A minibinder against a DUF3237 family protein from Acaryochloris

The target was a DUF3237 family protein from Acaryochloris, possibly one domain of it, and the binder was a helical design of 92 residues. All structures and outcomes were computed, so statements about binding describe predicted interface quality and were not tested by experiment.

Target sequence: MTSLTRTVTAAAFESVASGQLGFTNMVDYGITLPELASGTTPPPQGARFDLSLEGQLTGPITGKMLATDYINVRADGRFELNMFGQITTTDGALISFEGHGVSVHKSDGTEGVRMSVKLVTQSSEYAWVNSVTFIAEGIVDSAANTLAMSLLR

Starting design: VTVPEALAQYKKAKRRGLTKEAREELARFLRRAAKEAKRDGDAHLLFVARLIRNMSALKVGELEESRKFAKKSAEARKEARRQARRSGRPHN

Computed backbone of the complex, before any changes:
């Protein structure tokens, strides 16, 4: 018997939450987002933004999300995302949200978001999230100050 | 109007704390800049002016909701104390 070649087949992703989050606040630490968007080069230490968001999620996890994305913009222009927040479900559970990822500029002028996400809760109803690694995918629309997001398992 | 001028106006409004007055002045400037940019085909200025307008609006909603919440909480606490005194019940 030849040794089996291990092949990982990509599974279809299942959406467990989706919604639109509105931007509620932004802190910059020098260079502003409009300056970067106008072509100003990020400083050598990079640029930093703290972007707060809130919105409603629907799906198997339904509730209100509050979060802040601690964004680092590298000197080469790449956006590194570090989003921390919580989901308060409609039945009263609290779920911690921690996401890390990147954004990619799209040809239509929006930003595509992709994050690895960890959820944590002590709720028995949602305990299944504690043993799952999630992917968040989304689209940022700076003209509307929104993030459309799906949480996938 | 130029992109550097629009950026300078935004930074001026930020130094003023994006107050209602500062935002109104900025908005008037940006409307003029956008009209001029559209007339002249200056897509870059038009994009920057719109982005500045959107960024300048972010804090208004957050601050207003925080103030509303604090006011409602204070009113609820006062009402609870009044109800407790009228009923003679000890409360919280």
């Amino acid at each position: 018997m030849t040794s089996l070649t291990r092949t990982v087949t990509a599974a279809a992703f299942e959406s467990v939450a989706s919604g639109q989050l509105g931007f509620t606040n932004m802190v910059d630490y020098g260079i502003t987002l409009p300056e970067l968007a106008s072509g100003t080069t990020p400083p050598p230490q990079g640029a930093r933004f703290d972007l707060s968001l809130e919105g409603q999620l629907t799906g198997p996890i339904t509730g209100k999300m509050l979060a802040t994305d601690y964004i680092n913009v590298r000197a080469d222009g790449r956006f590194e995302l570090n989003m921390f927040g919580q989901i308060t479900t409609t039945d009263g559970a609290l779920i911690s949200f921690e996401g890390h990822g990147v954004s990619v500029h799209k040809s239509d002028g929006t930003e595509g978001v992709r994050m690895s996400v960890k959820l944590v809760t002590q709720s028995s109803e949602y305990a299944w999230v504690n043993s799952v690694t999630f992917i968040a995918e989304g689209i940022v629309d700076s003209a509307a100050n929104t993030l459309a997001m799906s949480l996938l398992r | 109007v130029t992109v550097p001028e629009a950026l300078a106006q935004y930074k001026k409004a930020k130094r003023r704390g994006l107050t209602k007055e500062a935002r109104e002045e900025l908005a008037r400037f940006l409307r003029r800049a956008a009209k001029e940019a559209k007339r002249d085909g200056d897509a870059h200025l038009l994009f920057v002016a719109r982005l500045i307008r959107n960024m300048s609006a972010l804090k208004v909603g957050e601050l207003e909701e925080s103030r509303k919440f604090a006011k409602k909480s204070a009113e609820a606490r006062k009402e609870a104390r009044r109800q407790a005194r009228r009923s003679g019940r000890p409360h919280n």

The design sat with its first and third helices against a short target helix. Binder Leu7, Tyr10, Leu51, Ile52 and Met55 surrounded target Pro34, while binder Lys11 and Lys14 formed salt bridges with target Glu35 and Asp28. Farther along, binder Asn54 met the target's Ser142–Asn145 segment, and binder Leu58 lay on the target strand bearing Phe23 and Asn25. Each trial was compared with the best design so far, called the parent sequence.

Trial 1. K14A/E62A replaced Lys14, which paired with target Asp28 and touched Thr32, and Glu62, which had no lasting contact. Predicted binding was essentially unchanged, and neither mutation was kept. Ala14 lost both contacts, but Ala62 touched target Asn25 and binder Lys59 took over the salt bridge, which may have compensated.

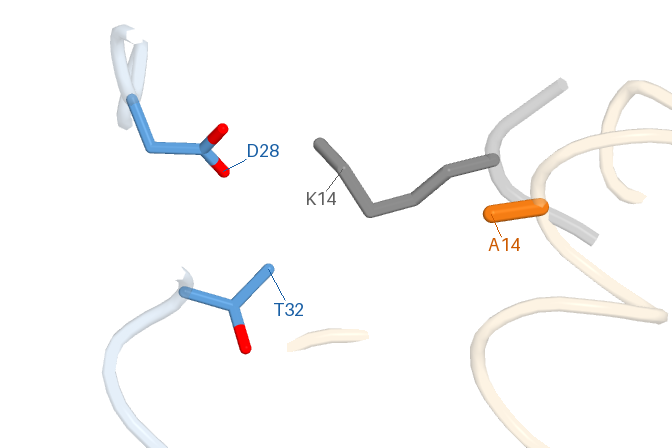
K14A near target Asp28 and Thr32, with the old side chain gray, the new one orange and target residues blue. These views use one predicted model apiece and draw its polar contacts as dashes; the description keeps to bonds found in a majority of the models.

Trial 2. H44M/S73R changed His44, which rested on target Ser38, and Ser73, which made no steady contact. The pair was expected to help and entered the parent sequence. Met44 still lay on Ser38, Arg73 found no stable partner, and binder Leu51 gained target Leu33. Closer nonpolar packing may have contributed, though neither mutation was tested alone.

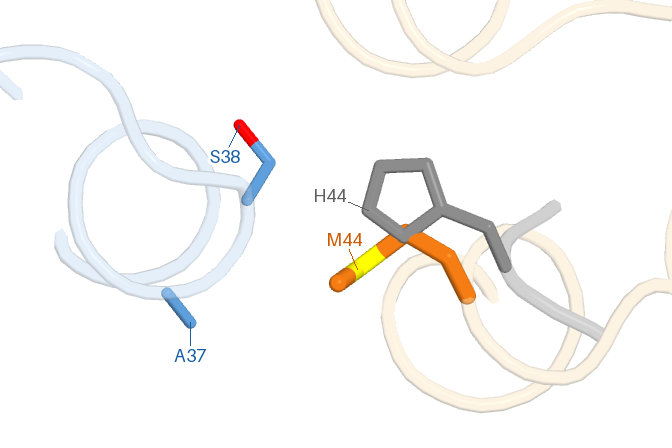
H44M beside target Ala37 and Ser38.

Trial 3. H91F altered a loop residue near the binder's C-terminus that did not engage the target. No real difference was predicted, and His91 stayed. The phenylalanine likewise found nothing to pack against.

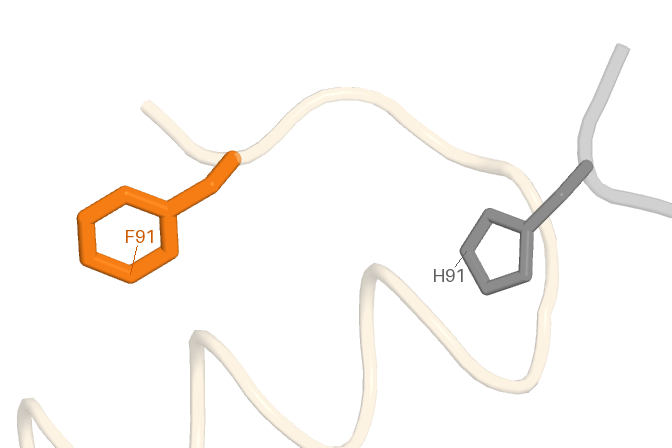
H91F, with the old binder laid onto the new pose and no target residue close enough to draw.

Trial 4. I52T/N54Y replaced Ile52, which packed against target Pro34, and Asn54, which touched target Ala143 and hydrogen-bonded to the Ser142 backbone and, through its own backbone, to Asn145. The variant was expected to be a much weaker binder and was dropped. No reliable pose emerged. Threonine may have offered the proline too little nonpolar surface, or tyrosine may have crowded the loop.

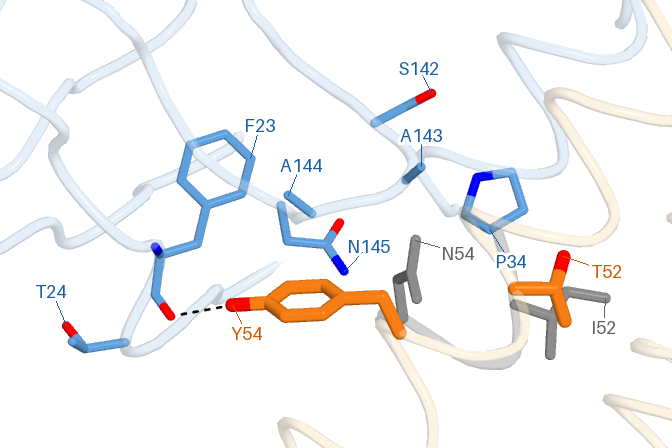
N54Y and I52T, with target Phe23, Thr24, Pro34 and Ser142–Asn145.

Trial 5. F47Y/N54K changed Phe47, which lay on target Ala37, and again Asn54 at the target loop. This was expected to hurt and was not retained. Tyr47 still covered Ala37, and Lys54 kept the contacts with Ala143 and Asn145 but lost the hydrogen bond to Ser142. That loss was a plausible cause, although the added hydroxyl at 47 could also have mattered.

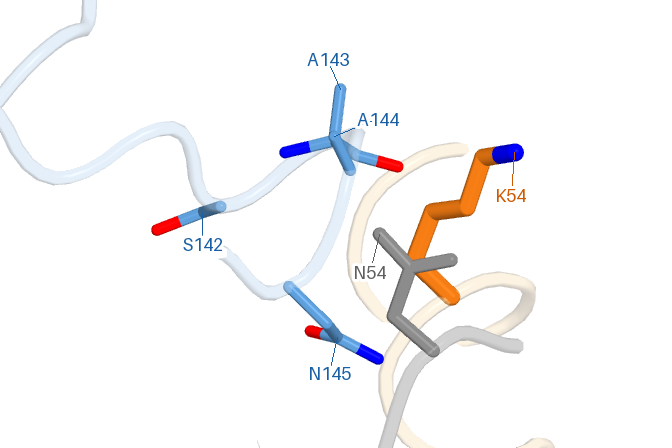
N54K against target Ser142–Asn145.

Trial 6. A6V/Y10L altered Ala6, which had no regular target contact, and Tyr10, which spanned target Thr32 and Pro34. A far weaker binder was expected, and both mutations were discarded. The complex could not be modelled with confidence. Leucine may have been a poor substitute for a flat ring against proline, or the branched valine may have disturbed the first helix.

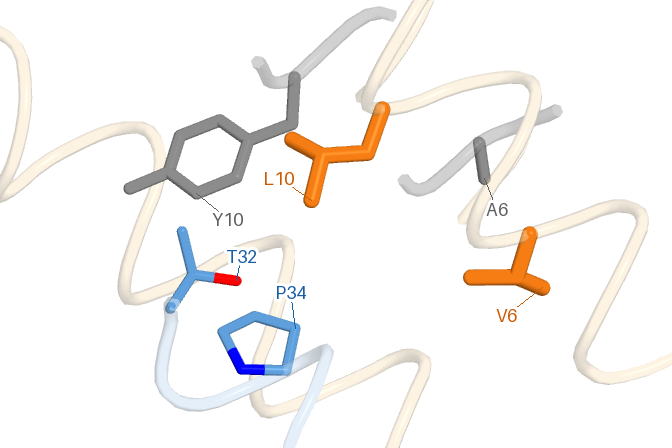
Y10L and A6V near target Thr32 and Pro34.

Trial 7. M44R/N54S replaced Met44, on target Ser38, and Asn54, at target Ser142, Ala143 and Asn145. The change was expected to be neutral, so the parent sequence stood. Arg44 hydrogen-bonded to the Ser38 backbone and Ser54 to the backbones of Ser142 and Ala143, while binder Leu51 lost target Leu33. A small polar residue apparently could do the asparagine's job.

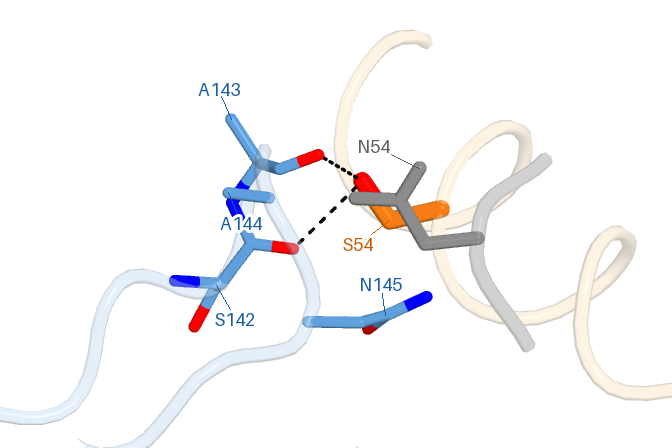
N54S beside target Ser142–Asn145.

Trial 8. N54L alone exchanged the amide that bonded to the target Ser142 backbone for a nonpolar group of similar size. It was expected to hurt badly and was rejected. The prediction gave no dependable pose. Leucine cannot satisfy backbone polar groups, which suggested that this spot favored a compact hydrogen-bonding side chain.

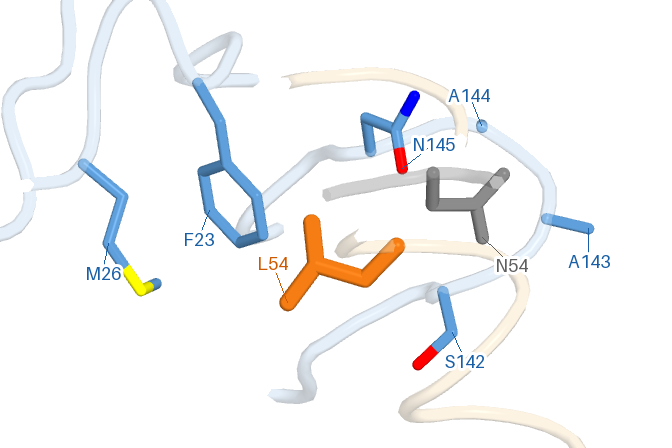
N54L with target Phe23, Met26 and Ser142–Asn145.

Trial 9. L7N replaced a leucine that packed against target Pro34 and Glu35. The variant was expected to be a stronger binder and became the parent sequence. In a shifted pose, Asn7 still touched Glu35 and hydrogen-bonded to target Ser38. Binder Lys11 gained target Thr32, while binder Val48 and Leu51 lost Ser38 and Leu33, respectively. An amide probably suited this polar edge of the target helix better than a hydrocarbon did.

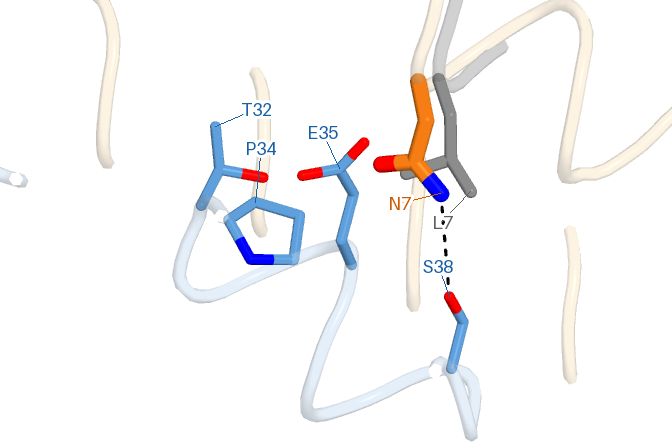
L7N with target Thr32, Pro34, Glu35 and Ser38.

Trial 10. R50M/E62Q removed the charges of Arg50 and Glu62, which only grazed target Ala143 and Thr24, respectively. Weaker binding was expected, and the pair was set aside. The binder moved, Met50 settled on target Ser142, and Gln62 held no contact. These small differences did not explain the decline.

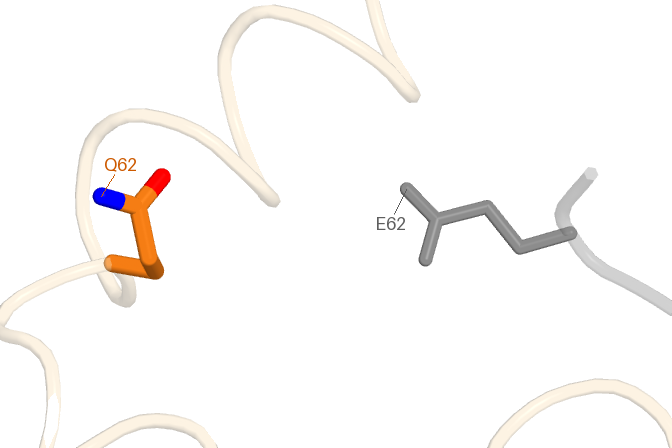
E62Q, with the old binder laid onto the new pose and no target residue within drawing range.

Trial 11. N54S/E62D shortened Asn54, then bonded to target Ser142, Ala143 and Asn145, and Glu62, which brushed target Thr24. The combination was expected to help greatly, and both were carried forward. The pose shifted: Ser54 hydrogen-bonded to Asn145, Asp62 made no steady contact, and binder Leu58 left Asn145. The binder's fourth helix now joined the interface, with Leu63 on Thr24, Ser66 bonded to Asn145, and Lys71 bonded backbone to backbone with Ala143. This broader footprint probably explained the gain. Since N54S had brought no advance in trial 7, any benefit from it seemed to depend on context.

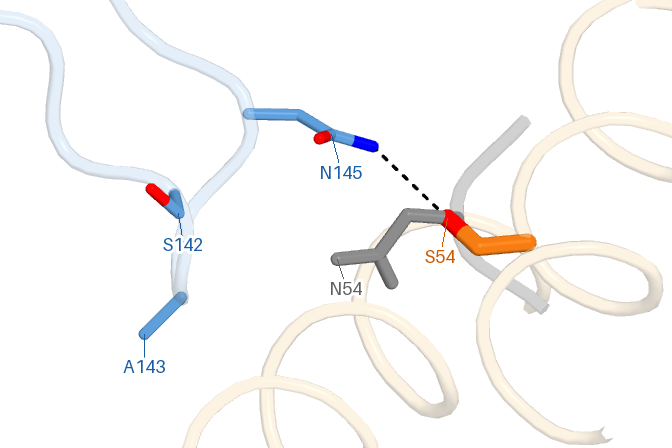
N54S with target Ser142, Ala143 and Asn145.

Trial 12. L51F/M55D replaced Leu51, on target Pro34, and Met55, on target Met26. The result was expected to be a stronger binder, and both mutations were adopted. Phe51 covered target Leu33, Pro34 and Ala37, while Asp55 touched Pro34 but lay near the like charge of target Asp28. Binder Lys14 gained the target Gly30 backbone and Thr32, which binder Lys11 released, and binder Leu58 reached Met26. The ring's wider coverage may have outweighed the repulsion, though the two effects were not separated.

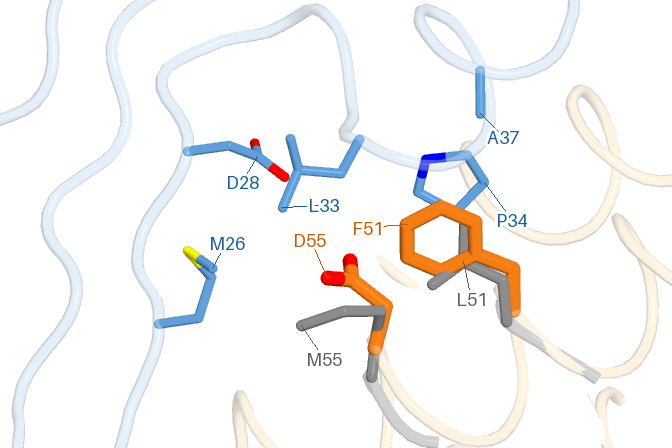
L51F and M55D among target Met26, Asp28, Leu33, Pro34 and Ala37.

Trial 13. K59A truncated a lysine that lay on target Met26 and paired with Asp28. It was expected neither to help nor to hurt, and Lys59 remained. Ala59 only skimmed target Asn25 and Met26, and binder Lys14 lost Gly30 and Thr32. Binder Asp55, however, moved onto Met26 and away from Asp28, perhaps offsetting those losses.

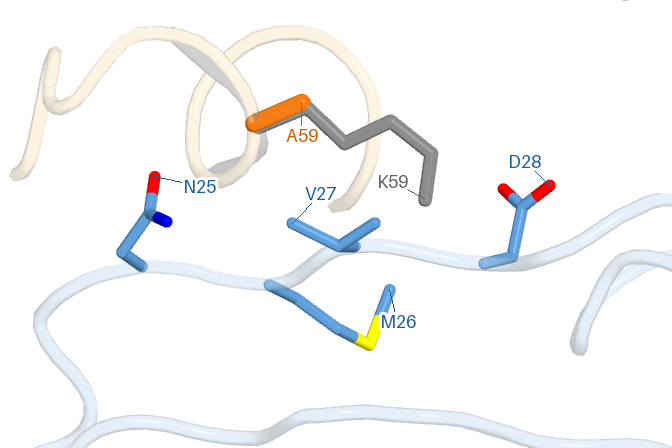
K59A beside target Asn25–Asp28.

Trial 14. S54G/A70I changed Ser54, by then only lightly touching target Asn145, and Ala70, which grazed target Ser142, Ala143 and Asn145. The mutations were expected to hurt and were not kept. Gly54 made no contact. Ile70 packed against Ala143, Ala144 and Asn145, but the hydrogen bonds from binder Ser66 and Lys71 disappeared. Its bulk may have held the fourth helix off the loop, or glycine may have loosened the third.

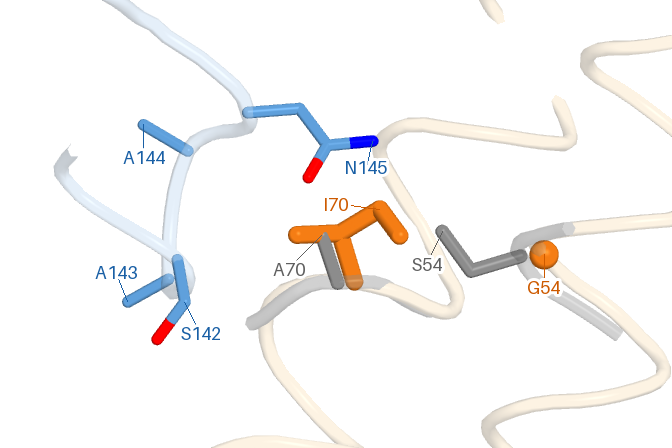
A70I and S54G against target Ser142–Asn145.

Trial 15. L63G/R81Q replaced Leu63, on target Thr24, and Arg81, at the fringe of target Ser107–Gly109. Expected binding stayed about level, and the parent sequence was retained. Gly63 lost Thr24, Gln81 hydrogen-bonded to the Ser107 backbone, and binder Lys59 added packing against target Asp28. The changes may have cancelled, or both sites may have mattered little.

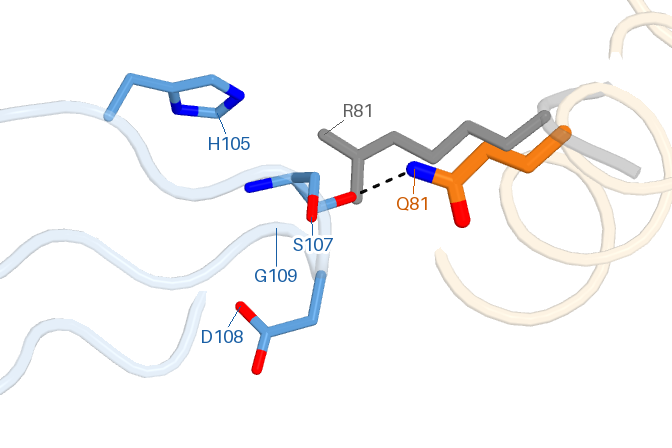
R81Q near target His105 and Ser107–Gly109.

Trial 16. K11A removed a side chain that packed against target Glu35 and formed a salt bridge with it. The variant was expected to bind about as well and was not adopted. Ala11 made no replacement contact, so the ion pair probably contributed little, as is common where water competes for the charges.

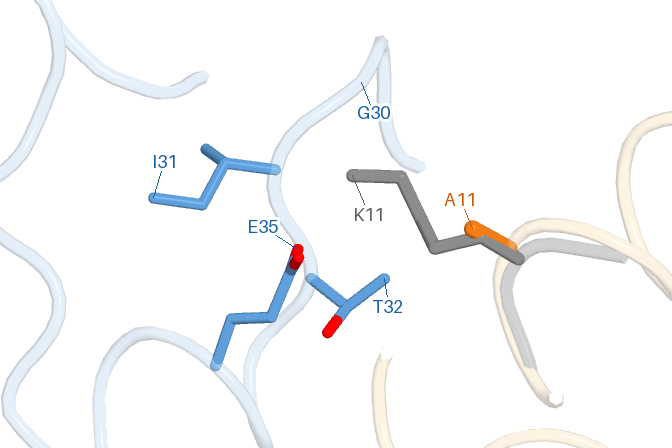
K11A with target Gly30–Thr32 and Glu35.

Trial 17. Y10F/D55E altered Tyr10, on target Thr32 and Pro34, and Asp55, on Pro34 and near target Asp28. No appreciable change was expected, and neither was carried forward. Phe10 kept both contacts, suggesting that the ring mattered more than the hydroxyl. Glu55 added target Leu33 but stayed near Asp28.

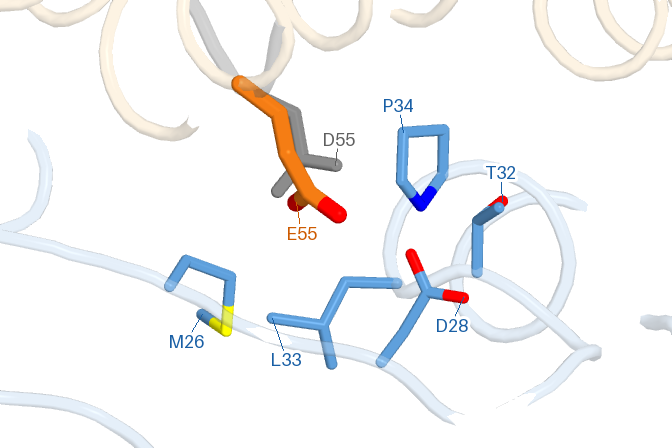
D55E with target Met26, Asp28 and Thr32–Pro34.

Trial 18. F51I/G61S replaced Phe51, which covered target Leu33, Pro34 and Ala37, and Gly61, which brushed target Thr24. This was expected to hurt severely, and the parent sequence stood. Ser61 still only grazed Thr24, but in a shifted pose Ile51 gave up Leu33 and Ala37 for target Ser142 and Ala143. Binder Tyr10 and Lys14 lost Thr32, and Lys14 also lost Gly30, despite new contacts from binder Val48 and Ser54. Loss of the broad ring was the likelier cause, although G61S could not be excluded.

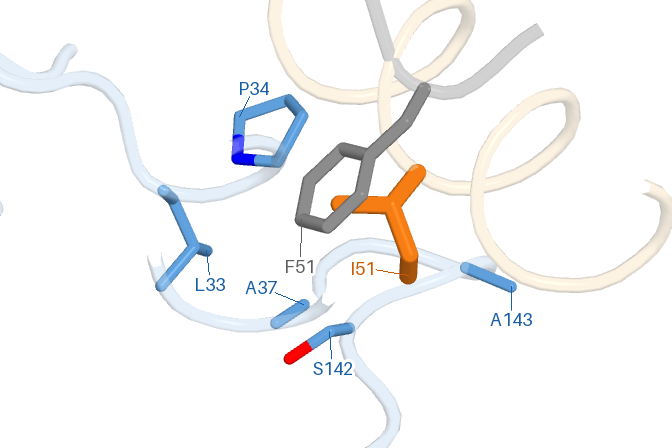
F51I with target Leu33, Pro34, Ala37, Ser142 and Ala143.

The best design came from trial 12 and carried L7N/H44M/L51F/N54S/M55D/E62D/S73R. Its interface was predicted with confidence, and it was expected to be a much stronger binder than the starting design. Binder Arg73, initially without a partner, now hydrogen-bonded to target Asn145 and the Ser142 backbone.

Final design: VTVPEANAQYKKAKRRGLTKEAREELARFLRRAAKEAKRDGDAMLLFVARFIRSDSALKVGDLEESRKFAKKRAEARKEARRQARRSGRPHN

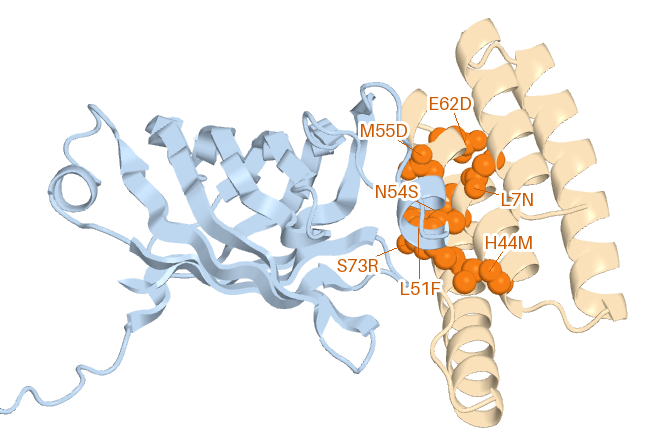
The final complex, with the target pale blue, the binder pale orange and the side chains that differ from the start as orange spheres.

The predictions favored a nonpolar cover for target Leu33, Pro34 and Ala37, with aromatic rings at binder positions 10 and 51 supported by Phe47 and Ile52. Binder Leu58 covered the target strand from Phe23 to Met26. Polar sites favored asparagine at binder position 7, facing target Ser38, and a small hydrogen-bonding residue at 54, with binder Ser66, Arg73 and the Lys71 backbone securing the target's Ser142–Asn145 segment. The salt bridges from binder Lys11 and Lys59 appeared individually dispensable. The clearest thing to avoid was leucine at 54. On the evidence of paired mutations, the predictions also argued against tyrosine or lysine there, aliphatic replacements for the rings at 10 and 51, and added bulk at 70.